# An antibody Fv against a TIGR04540 family protein

The surface covered by this antibody Fv combines two helical stretches, the loop between them and the N-terminus of its target, a TIGR04540 family protein from Eubacteriales. The target sequence may represent one domain of that protein.

Target: MDKTFYKNQKDISKKLILLIDSYWNGDMSENDFVNYTNILVNNNEDIVFKENNYGAVVKQRLGKKRICLLDKVLNIRNEAK

Starting Fv: VH: EVQLQESGPSLVKPSQTLSLTCSVTGDSVSSHKWSWIRKFPGNKLEYMGYINEDGDTGYHPSLKSRISITRDTSKNQYYLQLNSVTTEDTATYYCARNGGDYWGQGTSVTVSS VL: DIVLTQSPATLSVTPGDSVSLSCRASQSVDFLLHWYQQKSHESPRLLIKYANFRSSGIPSRFSGSGSGTDFTLSINSVETEDFGMYFCQQFYLGRYTFGGGTKLEIK

Numbering runs sequentially along each chain and follows no antibody scheme. The target's first helical stretch presents K15, L18, L19 and S22. N25 leads into a loop running from G26 to S29, and the next helical stretch presents D32 and Y36. The light chain covers the helices and the N-terminal M1 and D2, while both antibody chains meet the loop.

Structures and outcomes alike are in silico predictions, based on a model's rating of the interface rather than on measurement. Each design is made from the template, the best sequence up to that point, and compared with it.

## The CDR3 loops and the target's D27

The first design combines heavy-chain N98H with light-chain D30E and Y96S. In the template, heavy-chain N98 grazes the target's G26, light-chain D30 forms a salt bridge with K15 and rests against L18, and light-chain Y96 hydrogen-bonds to and lies against D27. The combination scores below the template. Light-chain E30 keeps both contacts and heavy-chain H98 takes up a hydrogen bond and packing with D27, but light-chain S96 has no steady partner. Elsewhere, light-chain Y50 loses the target's Y36, and light-chain S67 its hydrogen bond to D2. Removing the tyrosine may be costly, though no single substitution can be blamed.

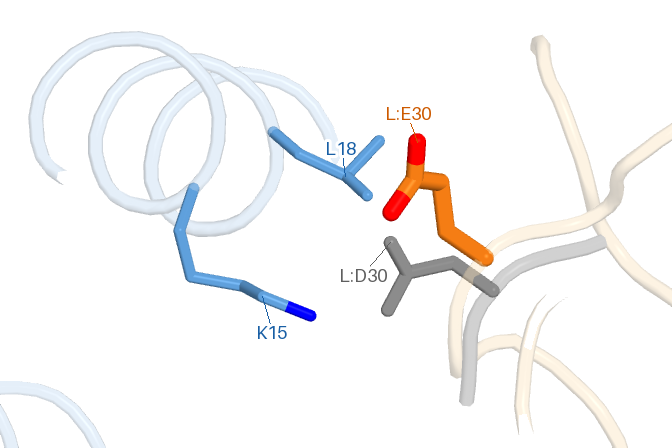
Light-chain D30E beside target K15 and L18, with the old side chain in gray, the new one in orange and target residues in blue. Throughout, dashed lines are the polar contacts of just the one model drawn; some don't hold up in repeat predictions, and the text doesn't count them.

Light-chain F91Y adds a hydroxyl to a CDR-L3 ring that lies against the target's D27. The calculation strongly disfavors it. No reliable pose emerges, so contacts cannot explain the result, although the site may lack room for the extra oxygen.

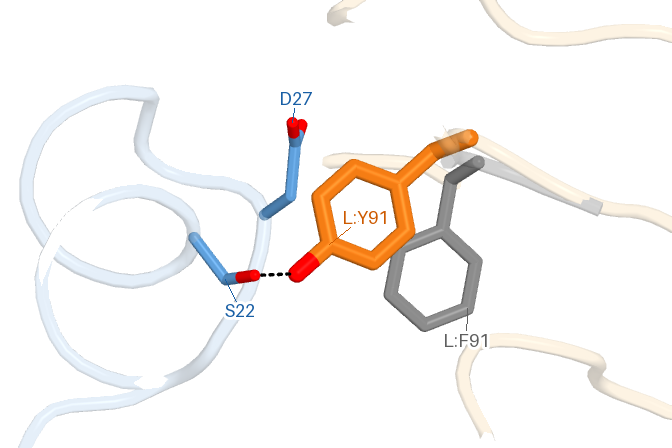
Light-chain F91Y with target S22 and D27.

## CDR-L2 and the target's N-terminus

Light-chain F53T replaces a ring that leans on the target's M1 and Y36. This substitution is predicted to be beneficial, and it enters the template. The threonine gives up that packing and hydrogen-bonds to Y36, which suggests that a small polar partner suits this tyrosine better than a second aromatic ring.

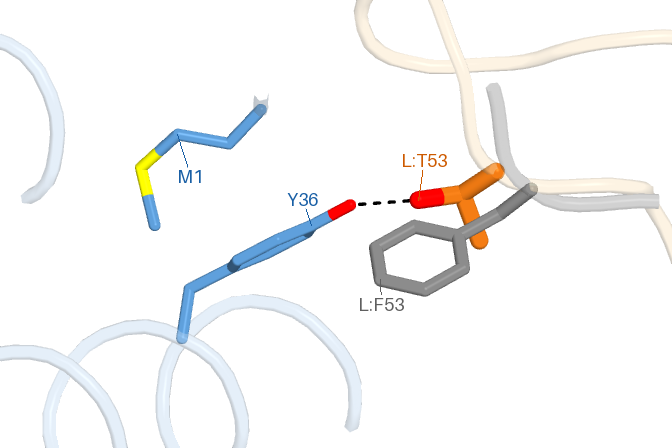
Light-chain F53T with target M1 and Y36.

Heavy-chain D54E and N98S come together with light-chain N52S. Beforehand, heavy-chain D54 has no steady contact, heavy-chain N98 only brushes the target's G26, and light-chain N52 hydrogen-bonds to the backbone of M1. The design scores above the template, and all three substitutions are carried forward. Each new residue does essentially what its predecessor did, so the contacts neither explain the gain nor show which substitution supplies it.

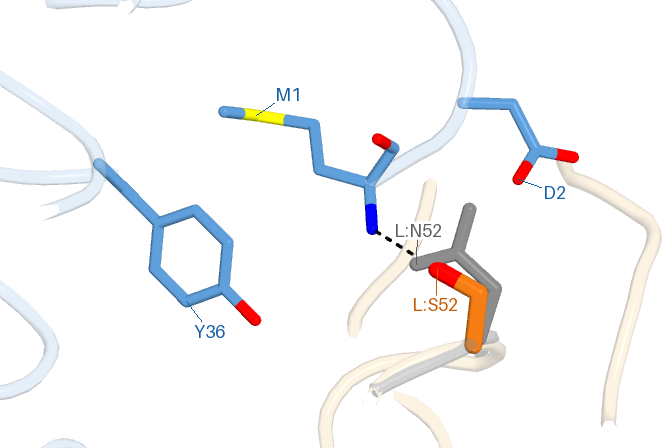
Light-chain N52S with target M1, D2 and Y36.

## Around the salt bridges to K15 and D27

Light-chain D30S removes the carboxylate from the CDR-L1 residue that pairs with the target's K15 and touches L18. The change is predicted to be deleterious. Serine makes only glancing contact with either residue, although light-chain Y96 gains a hydrogen bond to the target's N25. The likely cost is the salt bridge, which a neutral hydroxyl cannot reproduce.

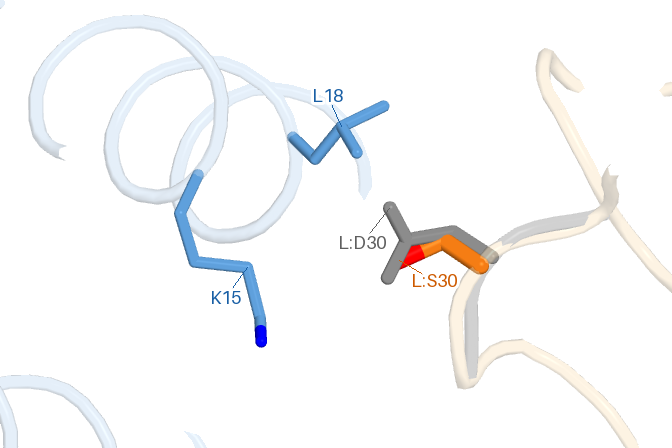
Light-chain D30S with target K15 and L18.

In CDR-L3, light-chain G94A adds a methyl group where glycine skims the target's N25 and D27. The predicted effect is neutral, and the template keeps glycine. Alanine skims the same residues, apparently fitting without adding anything useful.

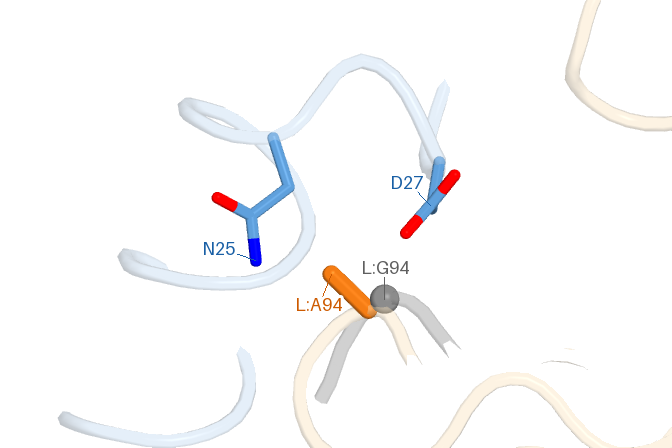
Light-chain G94A with target N25 and D27.

Heavy-chain K33R exchanges one positive side chain for another in CDR-H1. The lysine forms a salt bridge with the target's D27, hydrogen-bonds to the backbone of N25 and rests on G26. Arginine is disfavored by the calculation. It keeps the backbone hydrogen bond and settles against N25, but loses G26 and the salt bridge. Charge alone seems insufficient here, since the longer side chain with its flat guanidinium group does not take up the lysine's position.

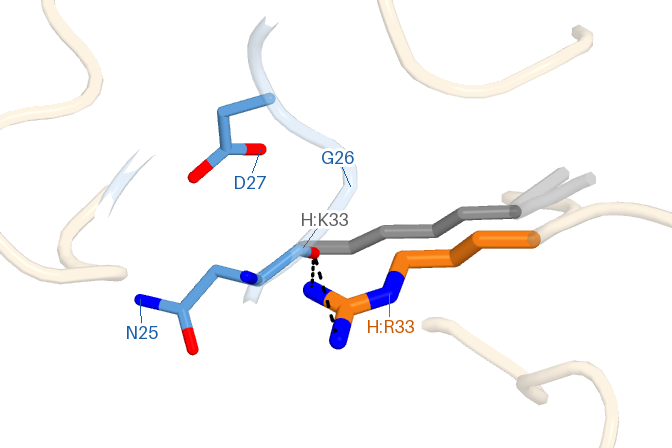
Heavy-chain K33R with target N25, G26 and D27.

Light-chain D30M puts a flexible, nonpolar side chain in place of the aspartate that meets the target's K15 and L18. It scores far below the template. Methionine retains contact with L18 but offers K15 no counter-charge. As with serine, the missing salt bridge is the probable cause, though the contacts do not explain why this penalty is larger.

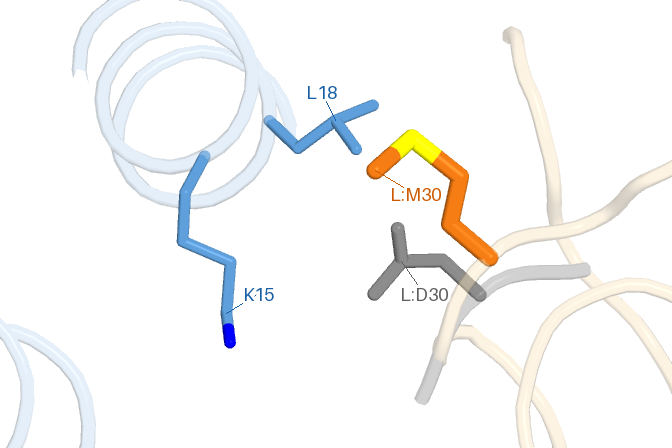
Light-chain D30M with target K15 and L18.

## The light chain across the helical face

Light-chain F31I, Y50S and Y92R replace three aromatic residues at once. In the template, F31 lies among the target's M1, K15, L18, L19 and M28. Light-chain Y50 covers M28, D32 and Y36, hydrogen-bonds to D32 and makes a backbone-to-backbone hydrogen bond with M1, while light-chain Y92 rests on L18. Together the substitutions are predicted to be deleterious.

The pose shifts, leaving light-chain I31 against the target's M28 and Y36, S50 engaging only D32, and R92 hardly reaching L18. The salt bridges from heavy-chain K33 to D27 and from light-chain K49 to D32 disappear, as does the hydrogen bond from light-chain S52 to M1. Light-chain H34 gains a hydrogen bond to the backbone of D27, but light-chain D30 moves up against the like-charged D2. The rings may collectively hold the Fv in register, although their separate contributions are unresolved.

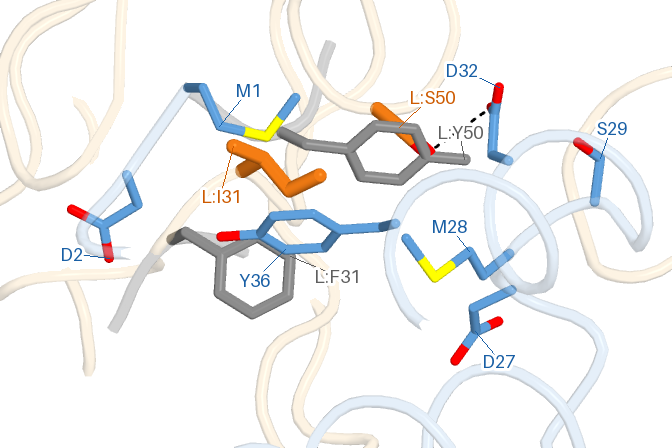
Light-chain Y50S and F31I with target residues including M1, M28, D32 and Y36.

Light-chain D30T places a branched, hydroxyl-bearing residue where aspartate pairs with the target's K15 and contacts L18. The calculation disfavors it. Threonine preserves the L18 contact alone. Serine, methionine and threonine differ in size and polarity, yet all lose the salt bridge and all score lower, which points to negative charge as the important property.

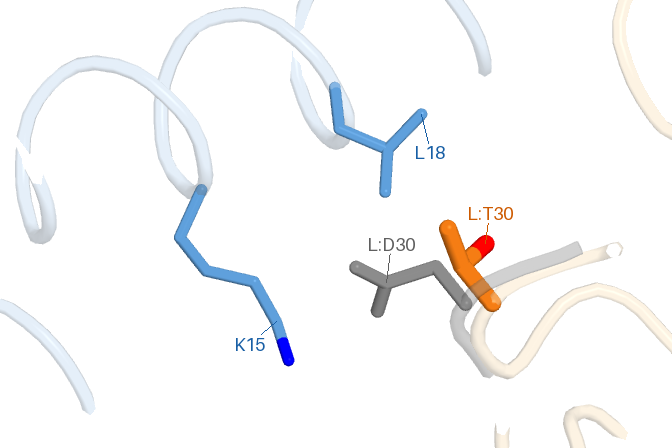
Light-chain D30T with target K15 and L18.

Light-chain L32M alters a CDR-L1 leucine that sits against the target's L18. The design scores about level with the template, which retains leucine. Methionine keeps L18 and also reaches S22, so the added contact appears to be worth little.

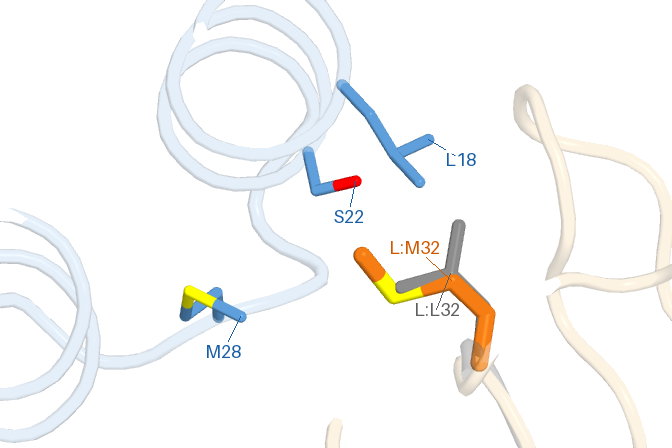
Light-chain L32M with target L18, S22 and M28.

Light-chain L32F brings an aromatic ring to the same leucine's place beside the target's L18. This too is predicted to be neutral and is not carried forward. The ring touches L18 and S22, while neighboring light-chain F31 trades the target's M28 for Y36. The site seems able to accommodate nonpolar side chains of several shapes.

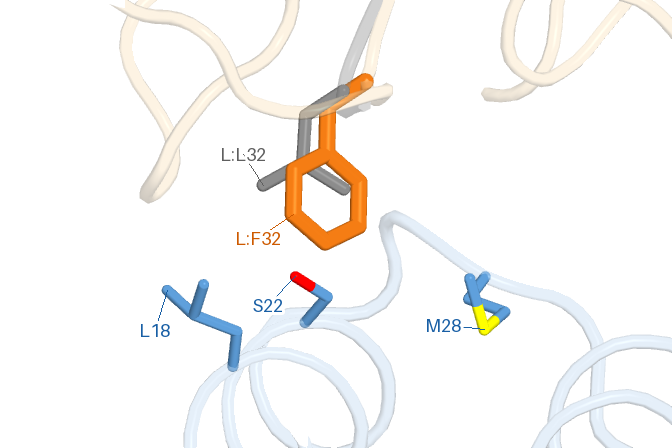
Light-chain L32F with target L18, S22 and M28.

Light-chain F31K substitutes a charged side chain for the ring nestled among the target's M1, K15, L18, L19 and M28. The predicted effect is strongly deleterious. The model finds no dependable pose, so any explanation rests on chemistry: lysine would bring a positive charge into a largely hydrophobic patch that already borders K15.

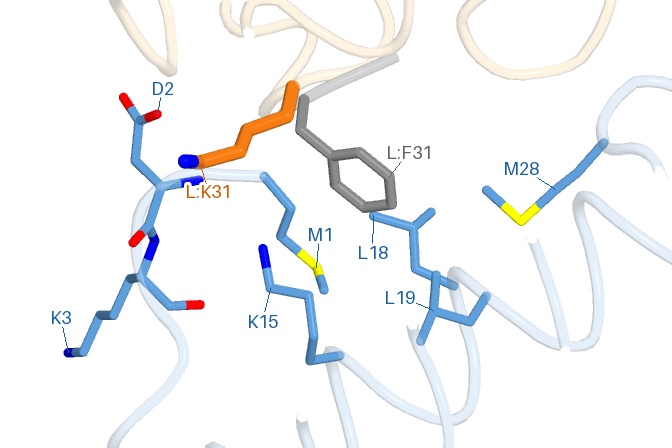
Light-chain F31K, laid onto the template's pose, with target residues including M1, K15, L18, L19 and M28.

In CDR-L2, light-chain S52D replaces the serine that hydrogen-bonds to the backbone of the target's M1. The design falls far below the template in score. The pose moves, and the aspartate has no steady target contact. Serine and asparagine can both donate a side-chain hydrogen bond, whereas a carboxylate cannot, and repulsion from the target's nearby D2 may add to the cost.

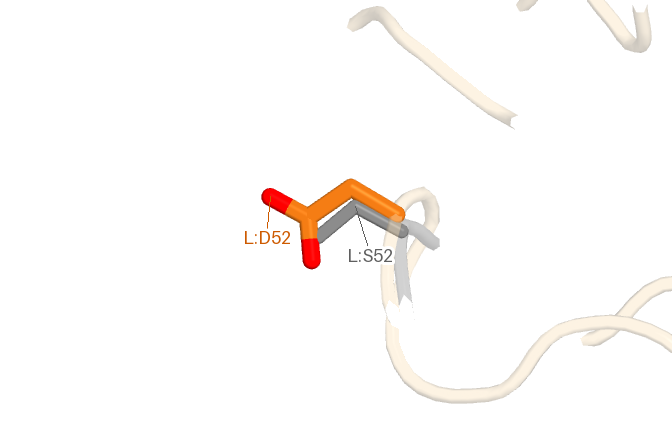
Light-chain S52D, with the old binder laid onto the new pose and no target residue close enough to draw.

Light-chain F31M offers a sulfur-containing side chain in place of the ring that contacts the target's M1, K15, L18, L19 and M28. The calculation finds little to choose between them, and phenylalanine stays. Methionine rests on the target's Y36 instead, and the contacts do not explain why so different a footprint costs nothing evident. Set beside lysine, it suggests that nonpolar character matters more than the ring itself.

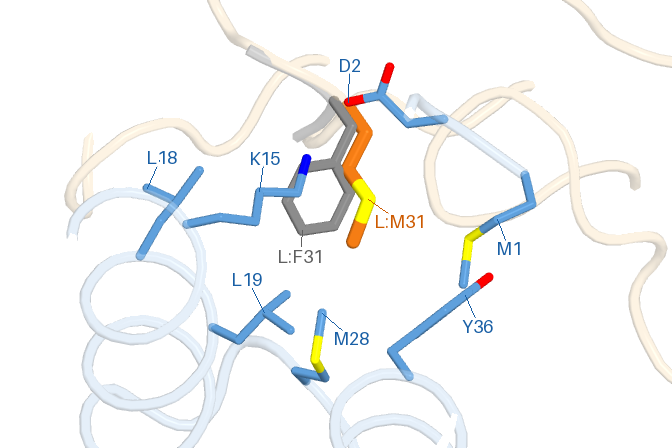
Light-chain F31M with target residues including K15, L18, L19, M28 and Y36.

Light-chain L32Y introduces a phenol where leucine meets the target's L18. It scores below the template. Tyrosine keeps that contact and hydrogen-bonds to the backbone of L18 and L19, but its neighbors pay: light-chain D30 loses L18, and light-chain F31 loses K15 and M28 while gaining Y36. Because phenylalanine is tolerated here, the hydroxyl is the likely cause, perhaps disturbing the packing of CDR-L1 by more than its hydrogen bonds repay.

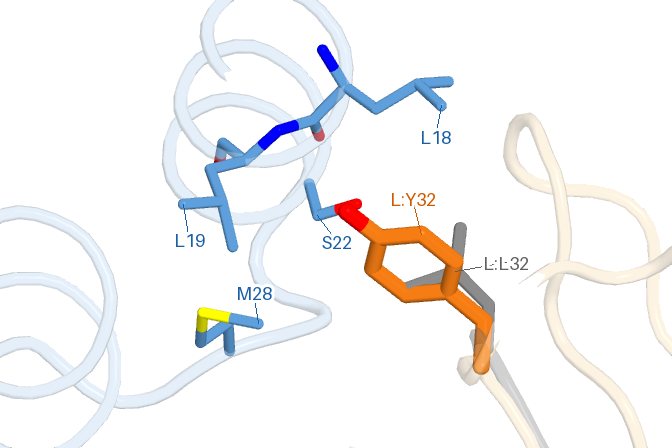
Light-chain L32Y with target L18, L19, S22 and M28.

## CDR-H3 and the loop between the helices

Heavy-chain G99Y adds a large side chain at a CDR-H3 position with no steady target contact. The calculation favors it, and it joins the template. The tyrosine lies along the target's G26, D27, M28 and S29, and adjacent heavy-chain S98 gains a hydrogen bond to the backbone of G26. The ring probably covers loop surface that glycine left unused, and may also steady CDR-H3.

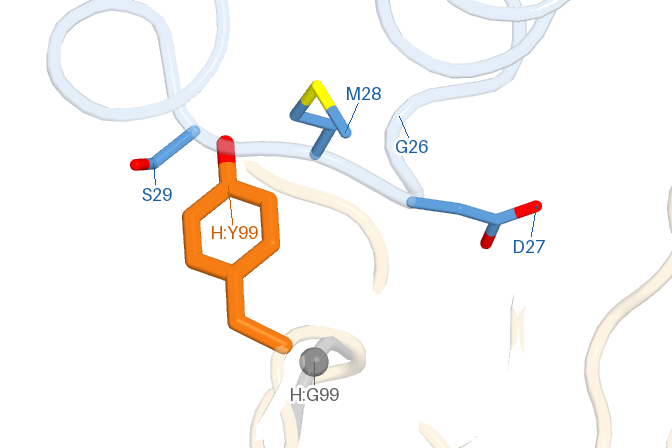
Heavy-chain G99Y with target G26, D27, M28 and S29.

## The complex as a whole

The best design carries heavy-chain D54E, N98S and G99Y with light-chain N52S and F53T. It scores far above the starting Fv, and its interface is predicted with confidence.

Final Fv: VH: EVQLQESGPSLVKPSQTLSLTCSVTGDSVSSHKWSWIRKFPGNKLEYMGYINEEGDTGYHPSLKSRISITRDTSKNQYYLQLNSVTTEDTATYYCARSYGDYWGQGTSVTVSS VL: DIVLTQSPATLSVTPGDSVSLSCRASQSVDFLLHWYQQKSHESPRLLIKYASTRSSGIPSRFSGSGSGTDFTLSINSVETEDFGMYFCQQFYLGRYTFGGGTKLEIK

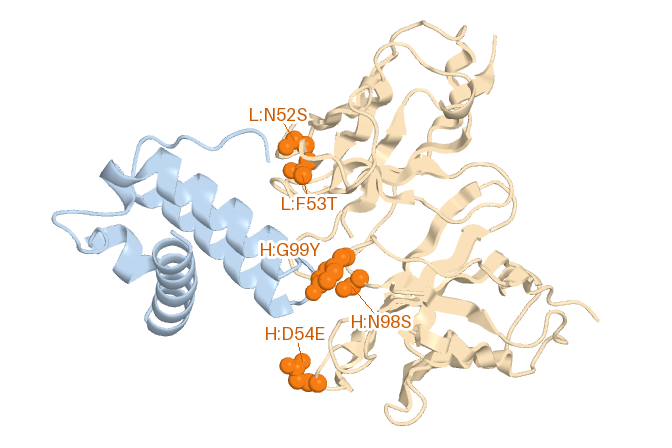
The whole final complex, with the target in pale blue, the binder in pale orange and side chains that differ from the start as orange spheres.

## What the target asks of a binder

On the helical face, the predictions favor a nonpolar center flanked by complementary charges. Light-chain position 31 accepts phenylalanine or methionine, and position 32 accepts leucine, methionine or phenylalanine against the target's L18. Light-chain D30 supplies the negative charge for K15. The salt bridge from light-chain K49 to D32 and the rings of light-chain Y50 and Y92 also belong to the favored interface, though none is tested alone.

At the target's loop, the calculation prefers heavy-chain K33 opposite D27, light-chain F91 alongside it, and tyrosine over glycine at heavy-chain position 99. Light-chain Y96 adds a hydrogen bond to D27. Near the N-terminus and Y36, small neutral hydrogen-bonding residues suit the model: light-chain T53 engages Y36, and light-chain S52, which arrives as part of a group, bonds to M1 and D2 in the final complex.

The predictions argue against removing the charge at light-chain position 30, introducing lysine at 31 or aspartate at 52, placing tyrosine at 32 or 91, and stripping several interface rings together. They also disfavor arginine at heavy-chain position 33. Against this target, a new contact is no guarantee of better predicted binding, especially when it displaces an existing one.